Student: The target is the bacterial UPF0434 protein HPKKFMNG_03024: MAETANTVDPELLALLVCPLSRRPLVQVGDRLLCYESRKAYRIEDGIPIMLVEEATDIPESELPDPYKGKPAVTSPEPYPAE

The starting antibody Fv is: VH: EVKLVESGGGLGQPGGSLRLSCATSGFTSKNYIVNWARQPPGKALEWLGFILQLEEMVTTEYSASVKGRFTISRDNSQGILYLQMNTLRAEDSATYYCARKDFGYRTYWGQGTSVTVSS VL: DVLMTQTPLSLPVSLGDQASISCRFSQSLLSSQGVYLLEWYLQKSGQSPKLLIYKASNRASGVPDRFSGSGSGTDFTLKISRVEAEDLGVYYCFQPYAIPRTFGGGTKLEIK

Backbone model:
């Protein structure tokens, strides 16, 4: 698919967080990636499939350096009181 | 051809309720965002909130000025969006607009419906 | 919340003048896809807002090329190269980047 055919609308992407970790997402190719949870979500015709049960795992080798060696975030962190 | 038409405006009483409708036609996507905005006479536009539908996922967000008093909902079978306005105040007097964006496409606005809340 | 300031509030012009309207924000509007989520609208008297510019610099369909949007980060500008009578009205910037979403305070473009 061409870039424009499967690109998530930037306005939509700005509103989305990972459904598992509530952490940010970035589009890489035909997937939305959450590097903090190590989950990838497929995109079909520009629409991401935001279901944890359909997500795939990002291998350690495909993580950017700040995320390598760190445990995956599998739940939202509590907001600090201060 | 896409179309949005707001209705349900009129006179309200302080502390009362009104329900506005935004009738849509020509839209077929399940992947959209509808914003509500208002404009008091002679003043700037103010964003009120949105309803986001992404397939079966539905999320709403509200501005602080209306959170807890206003509720956005929809009936996809009729193509209608609603703004339920409870606990009305004089400062809620404004023209109310709905604006719909299907993802990948531009935003379209309705013509507005006027709400006056007697002081 | 993202704070924003639109200037000027009133912009008196003669027809044929260049006009320039500014919006500034307390934080960057850069999306993860490398585009700025900033829109410009024109509202003529008695009408609903009409989209002029999206993603900071893209003209909406049917908008004349005398309208241009520019800027990056926190600072954005709408320019009209030669003002025509049909351009008069109130201009708003709008950010769909963060929640709450916000409109600028408006700029009334009017004849001197």
């Amino acid at each position: 698919m061409a870039e424009t055919a499967n690109t998530v609308d930037p306005e939509l992407l700005a509103l989305l967080v990972c459904p598992l970790s509530r952490r940010p997402l970035v589009q890489v190719g035909d997937r939305l990636l959450c590097y903090e949870s190590r989950k990838a979500y497929r995109i079909e015709d520009g629409i991401p499939i935001m279901l944890v049960e359909e997500a795939t795992d990002i291998p350690e080798s495909e993580l950017p350096d700040p995320y390598k060696g760190k445990p995956a975030v599998t739940s939202p962190e509590p907001y600090p009181a201060e | 051809e896409v179309k949005l038409v707001e209705s349900g405006g009129g006179l309200g009483q302080p502390g009362g309720s009104l329900r506005l409708s935004c009738a849509t036609s020509g839209f077929t996507s399940k992947n959209y965002i509808v914003n509500w905005a208002r404009q008091p006479p002679g003043k700037a536009l103010e964003w009120l909130g949105f309803i986001l539908q992404l397939e079966e996922m539905v999320t709403t967000e509200y501005s602080a000025s209306v959170k807890g008093r206003f509720t956005i909902s929809r009936d996809n079978s009729q193509g209608i969006l609603y703004l339920q306005m409870n606990t009305l105040r004089a400062e809620d007097s404004a023209t109310y607009y709905c604006a719909r964006k299907d993802f990948g496409y531009r935003t379209y606005w309705g013509q507005g419906t006027s709400v006056t809340v007697s002081s | 919340d993202v704070l924003m300031t639109q200037t000027p509030l009133s912009l008196p012009v003669s027809l044929g003048d260049q006009a320039s309207i500014s919006c500034r924000f307390s934080q960057s509007l850069l999306s993860s896809q490398g585009v700025y989520l900033l829109e410009w609208y024109l509202q003529k008297s008695g009408q609903s807002p009409k989209l002029l510019i999206y993603k900071a610099s893209n003209r909406a369909s049917g908008v004349p090329d005398r309208f241009s949007g520019s800027g990056s980060g926190t600072d954005f500008t709408l320019k009209i190269s030669r003002v025509e009578a049909e351009d008069l009205g109130v201009y708003y910037c709008f950010q769909p980047y963060a929640i709450p979403r916000t409109f600028g305070g408006g700029t009334k473009l009017e004849i001197k």

Where do they meet?

Tutor: Every structure and binding effect here is computed, not measured. Numbering runs sequentially along each chain, and residues without a VH or VL label are the target's.

The site is a helix, P10 to L15, and nearby loops. VH K101 forms a salt bridge with D9, as VL R101 does with E11. VH F50, VH L54 and VH F103 cover a hydrophobic patch including L12, L15 and L16, while VL side chains surround P10.

Student: What does F to T at VH position 103 do to binding?

Tutor: It impairs predicted binding. The phenyl ring rests against D9 and L12, whereas threonine holds no lasting contact. New packing elsewhere on L15, I47 and P48 apparently cannot replace the ring.

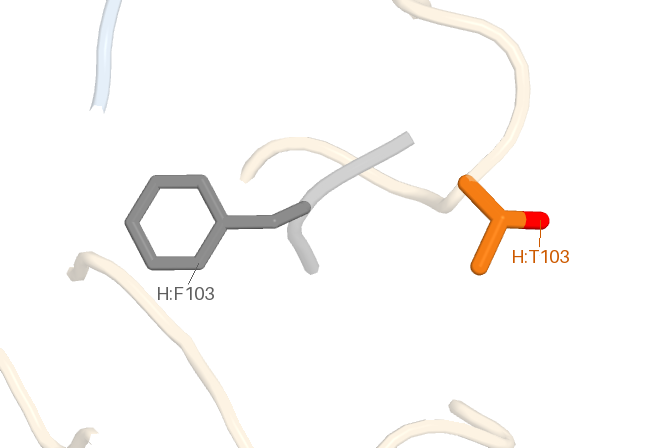
F to T at VH position 103, with the old side chain gray and the new orange; target residues, blue in close-ups, are too distant to appear here. Here and below, any dashes link polar atoms that lie close in one sampled model; only those that persist from model to model count as bonds in the text.

Student: Do I to S at VH position 33, L to Y at 54 and Y to N at 105 make a better or worse binder?

Tutor: A far worse one, by prediction. VH L54 originally nestles against L12, L16 and M50, while the other two only graze the target. Tyrosine might crowd that patch, but the mutant cannot be placed reliably, so the cause stays open.

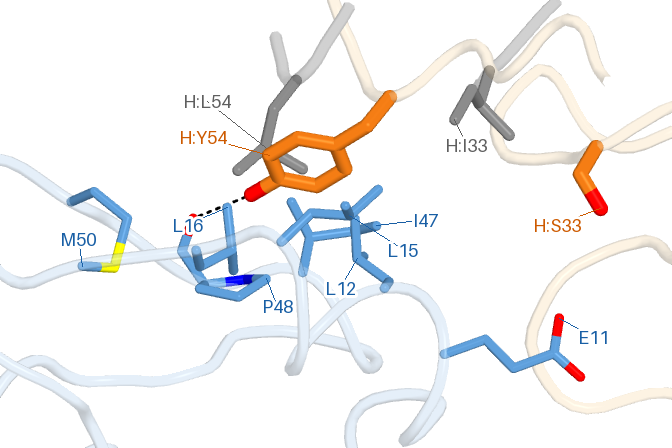
L to Y at VH position 54 and I to S at 33, near target L12, L15, L16 and M50.

Student: Rate L to I at VL position 37.

Tutor: Neutral, the prediction suggests. Both isomers lie against P10, so either seems adequate for covering its nonpolar ring.

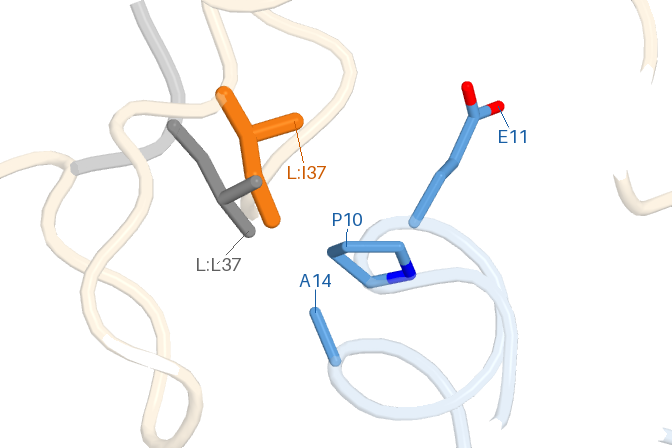
L to I at VL position 37, near target P10, E11 and A14.

Student: Do L to Y at VH position 52, L to F at VL position 37 and K to R at VL position 55 weaken or strengthen binding?

Tutor: They weaken it, as modelled. VH Y52 now leans on L15, VL F37 reaches E11 and A14 as well as P10, and VL R55 stays on P10. But the binder shifts, costing VL Q33 its hydrogen bonds and VL V35 its contact with P10. The added bulk may displace that loop.

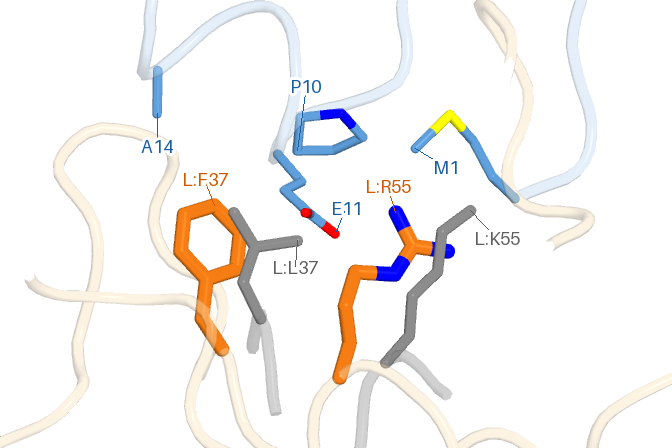
L to F at VL position 37 and K to R at 55, near target P10, E11 and A14.

Student: Is binding gained or reduced with Q to I at VL position 33?

Tutor: Neither; predicted binding is about unchanged. Isoleucine keeps the P10 contact but gives up L13 and the hydrogen bonds to Q27 and the V8 backbone. Those bonds seem dispensable, so their loss alone probably doesn't explain the previous mutant.

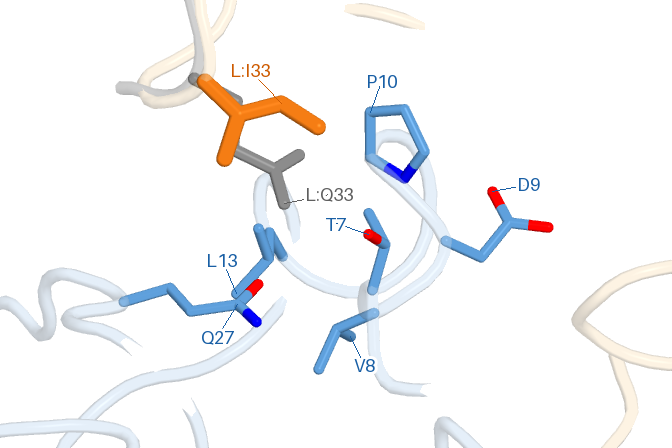
Q to I at VL position 33, near target V8, P10, L13 and Q27.

Student: Does a mutant with F to Y at VH position 103, L to F at VL position 37 and Y to M at VL position 97 outperform the best design so far?

Tutor: No, it is predicted to fall far short, so the starting design stays. The original residues contact D9 and L12, cover P10 and brush A14, respectively. A hydroxyl might be unwelcome beside L12, but without a trustworthy mutant structure, no swap can be singled out.

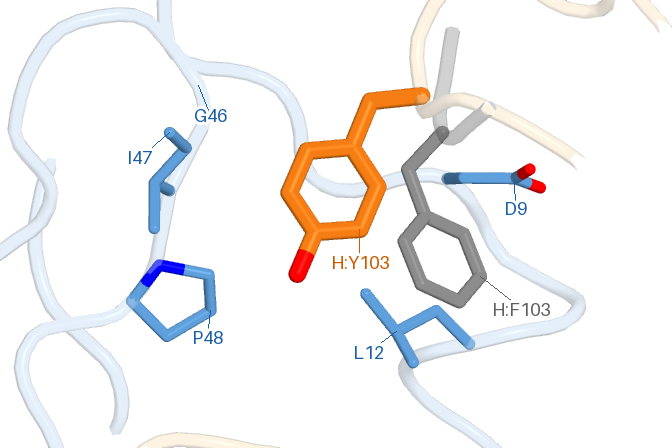
F to Y at VH position 103, near target D9, L12 and I47.

Student: Explain what Y to K at VH position 105 does.

Tutor: It enhances predicted binding and is carried forward. Lysine, like tyrosine, only skims D9, and VH L54 gains contact with P48. The contacts explain little; a positive charge may suit the acidic D9 and E11 at a distance.

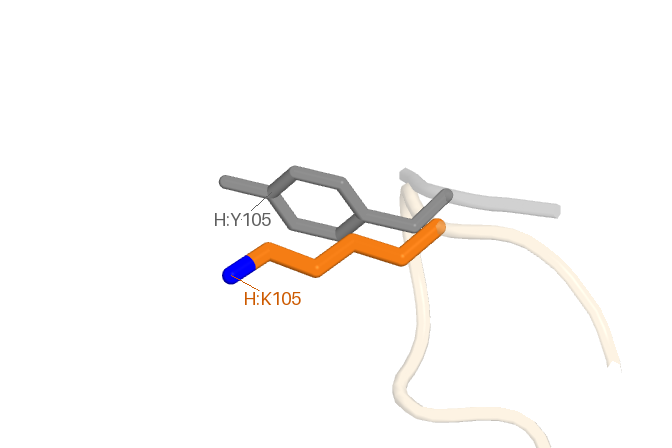
Y to K at VH position 105, with no target residue near enough to draw.

Student: Is the binder better or worse with F to V at VH position 50, E to F at VH position 55 and R to N at VL position 101?

Tutor: Worse, as computed. VH V50 still meets L15, and VH F55 settles on I47, which glutamate only grazes. However, VL N101 loses arginine's packing and salt bridge with E11, and VH L54 leaves L12 and L16. Those losses plausibly outweigh the new packing.

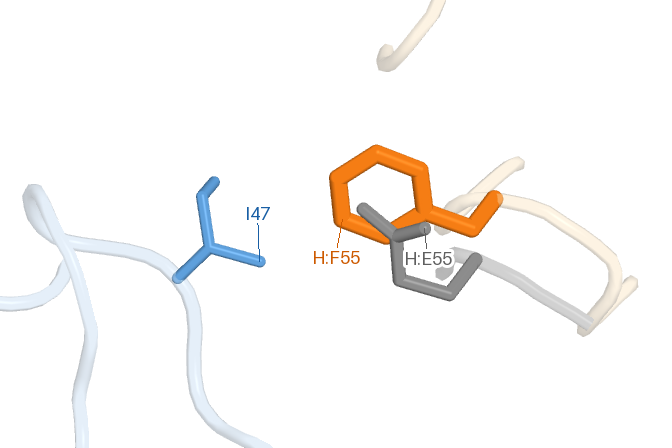
E to F at VH position 55, beside target I47.

Student: How do you rate N to F at VH position 31, I to L at 33 and G to A at 104?

Tutor: Most likely harmful to predicted binding. VH F31 keeps the I47 contact and VH L33 gains L15, but VH A104 lacks glycine's backbone hydrogen bond to D9. VH L54 also leaves L12, and VL I99 leaves L15. Extra hydrophobic bulk seems to rearrange the fit without improving it.

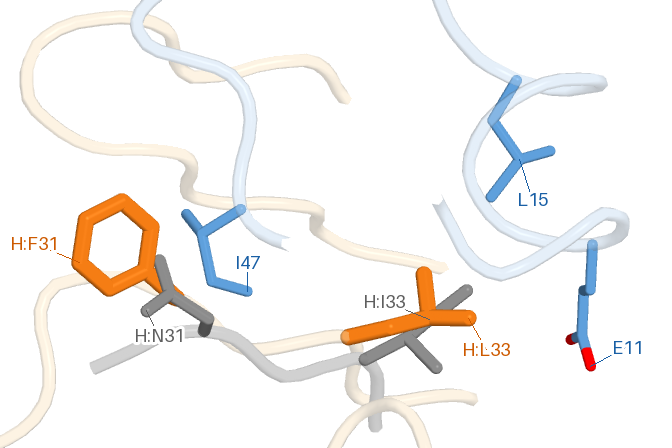
N to F at VH position 31 and I to L at 33, near target E11, L15 and I47.

Student: Does binding weaken or strengthen with N to D at VH position 31, K to Q at VH position 101 and Y to H at VL position 97?

Tutor: It is expected to weaken. VH Q101 cannot form lysine's salt bridge with D9, which also loses its contacts with VH F103 and VH G104. VH D31 loosens from I47, and VL H97 still only brushes A14. Removing a positive charge while adding a negative one probably suits this acidic site poorly.

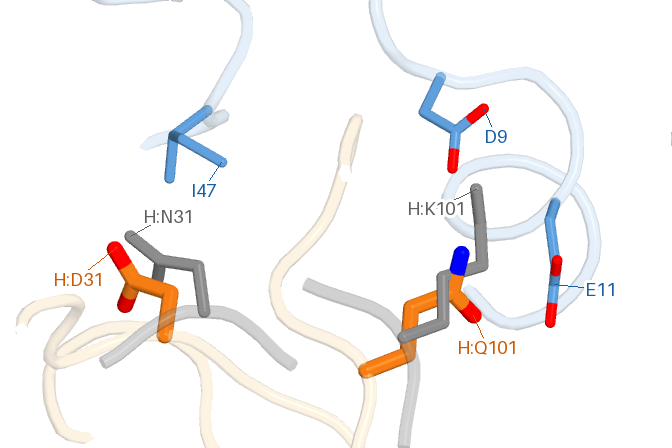
K to Q at VH position 101 and N to D at 31, near target D9, E11 and I47.

Student: Does G to R at VH position 104 bring a gain or a reduction?

Tutor: Neither; computed binding stays similar, so glycine remains. Arginine keeps the backbone bond to D9, adds hydrogen bonds to the backbones of T4, A5 and T7, and lies against A5, D9 and G46. The cost of ordering a long side chain and a target loop may cancel those gains.

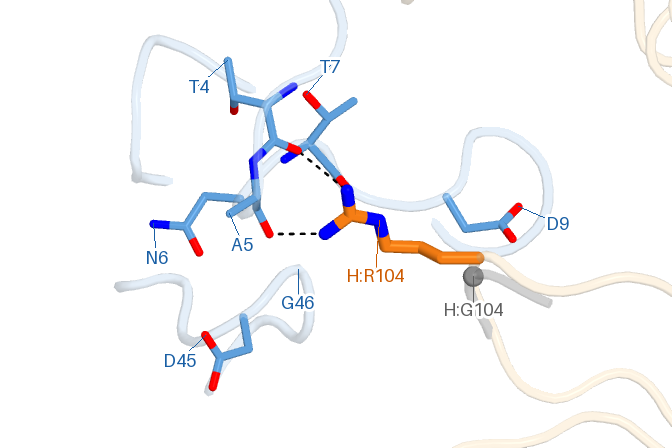
G to R at VH position 104, near target T4, A5, T7, D9 and G46.

Student: Does the mutant with E to N at VH position 55, M to E at 57 and G to N at 104 outperform the best design so far?

Tutor: Yes, it is predicted to, and all three swaps are kept. Where glutamate only grazes I47, VH N55 hydrogen-bonds to the P48 backbone. VH N104 retains the backbone bond to D9, packs against it and bonds to the T7 backbone. VH E57 loses methionine's faint touch on L16, while VH L52 gains L12 and VH F103 gains I47. Short amides seem suited to these loop backbones, though the credit cannot be divided.

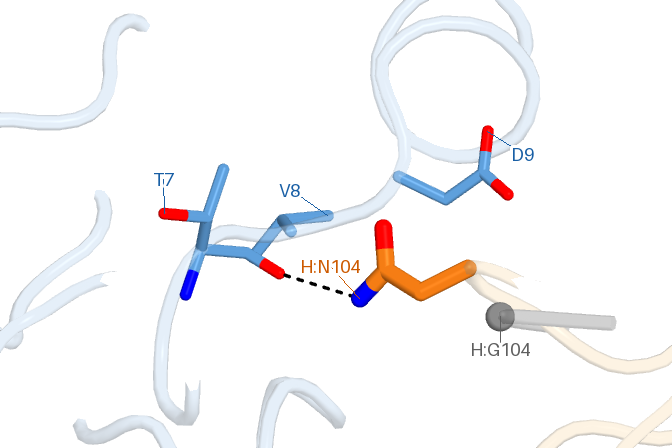
G to N at VH position 104, near target T7, V8 and D9.

Student: What does N to G at VH position 55 do?

Tutor: It impairs modelled binding. The hydrogen bond to the P48 backbone disappears and nothing replaces it. That supports a role for the amide, although glycine may also loosen the loop.

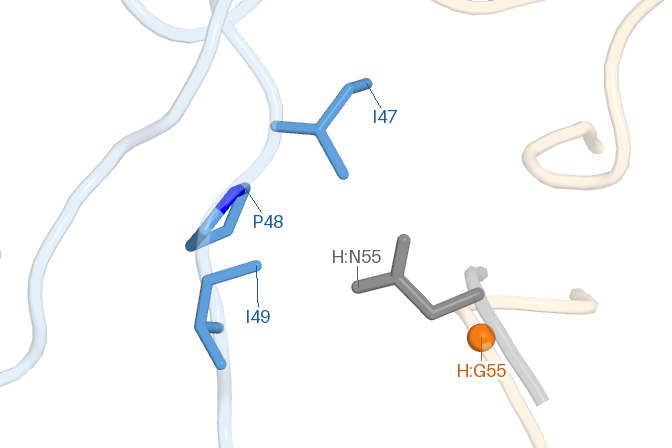
N to G at VH position 55, near target I47, P48 and I49.

Student: Does F to S at VH position 103 make a better or worse binder?

Tutor: A far worse one, by prediction. Serine loses the ring's contacts with D9, L12 and I47. VH L54 also leaves L12, and VH N104 loses its bond to T7. As with threonine, a small polar side chain apparently cannot fill this space.

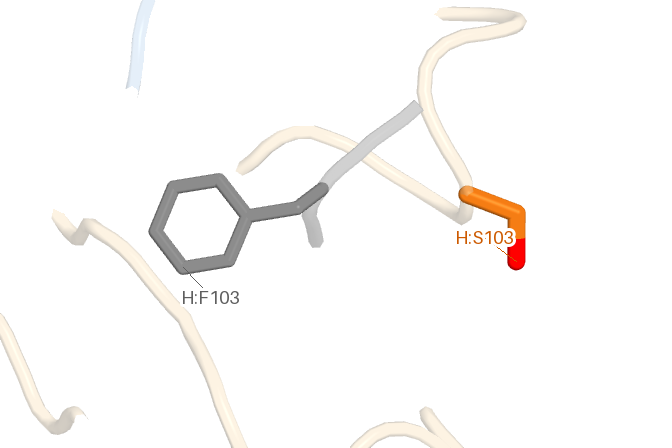
F to S at VH position 103, with no target residue near enough to draw.

Student: Rate Q to I at VH position 53, E to G at 56 and V to A at 58.

Tutor: Most likely neutral, as computed, and they are not kept. None of these positions holds a lasting target contact before or after, which probably explains the tolerance.

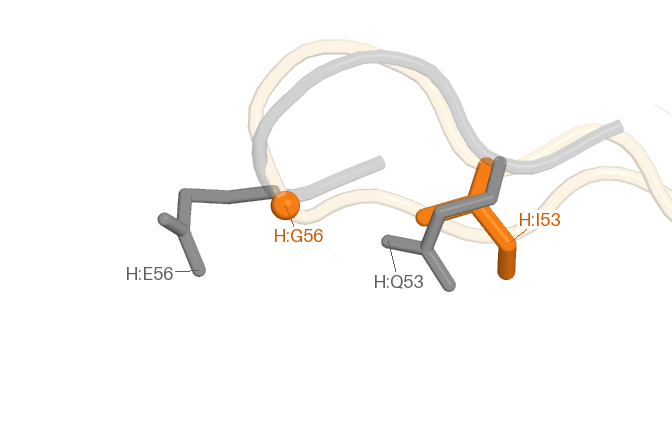
Q to I at VH position 53 and E to G at 56, with no target residue in range.

Student: Does V to A at VH position 58 alone weaken or strengthen binding?

Tutor: Neither; predicted binding holds steady. Neither side chain engages the target. Elsewhere, VH N55 bonds to the M50 backbone and VL K55 forms a salt bridge with E3, without evident benefit.

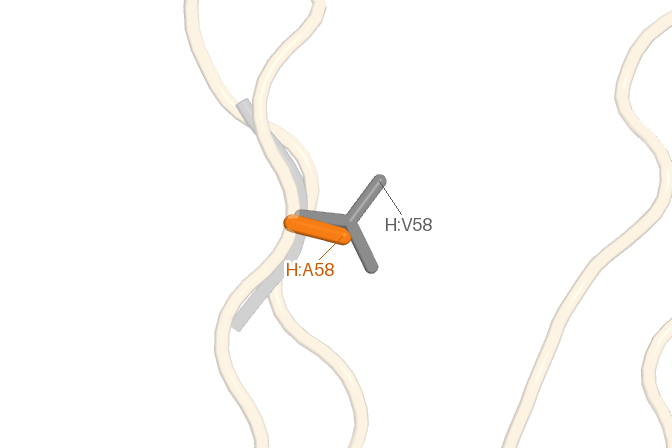
V to A at VH position 58, with no target residue in range.

Student: Which design is best overall?

Tutor: The one with E to N at VH position 55, M to E at 57, G to N at 104 and Y to K at 105. It is predicted to bind better than the start, with moderate confidence in its interface.

Its sequence is: VH: EVKLVESGGGLGQPGGSLRLSCATSGFTSKNYIVNWARQPPGKALEWLGFILQLNEEVTTEYSASVKGRFTISRDNSQGILYLQMNTLRAEDSATYYCARKDFNKRTYWGQGTSVTVSS VL: DVLMTQTPLSLPVSLGDQASISCRFSQSLLSSQGVYLLEWYLQKSGQSPKLLIYKASNRASGVPDRFSGSGSGTDFTLKISRVEAEDLGVYYCFQPYAIPRTFGGGTKLEIK

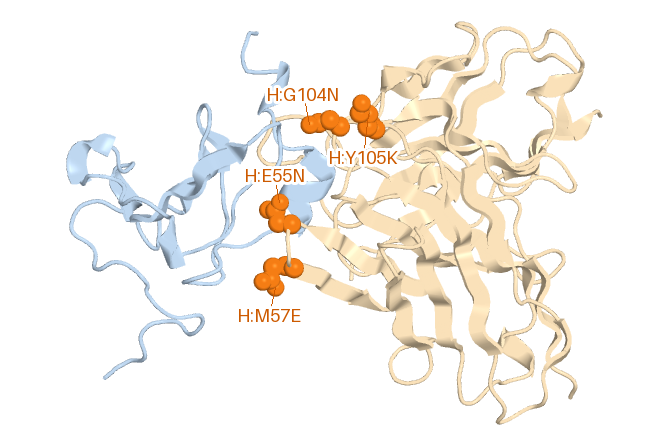
The final complex, with the target pale blue, the binder pale orange and the changed side chains as orange spheres.

Student: What does this target want from a binder?

Tutor: The predictions favor hydrophobic cover for L12, L15, L16 and I47, most clearly phenylalanine at VH position 103, probably supported by VH L54 and VH F50. They favor positive charge near D9 and E11: VH K105 helps as a single swap, while the case for VH K101 and VL R101 rests on combined swaps. Asparagines at VH positions 55 and 104 appear to suit the target's loop backbones, and leucine or isoleucine serves at VL position 37, beside P10.

They disfavor small polar residues at VH position 103, glycine at VH position 55, and combinations that remove the salt bridges or add several bulky groups around the helix. Extra contacts alone do not guarantee better predicted binding.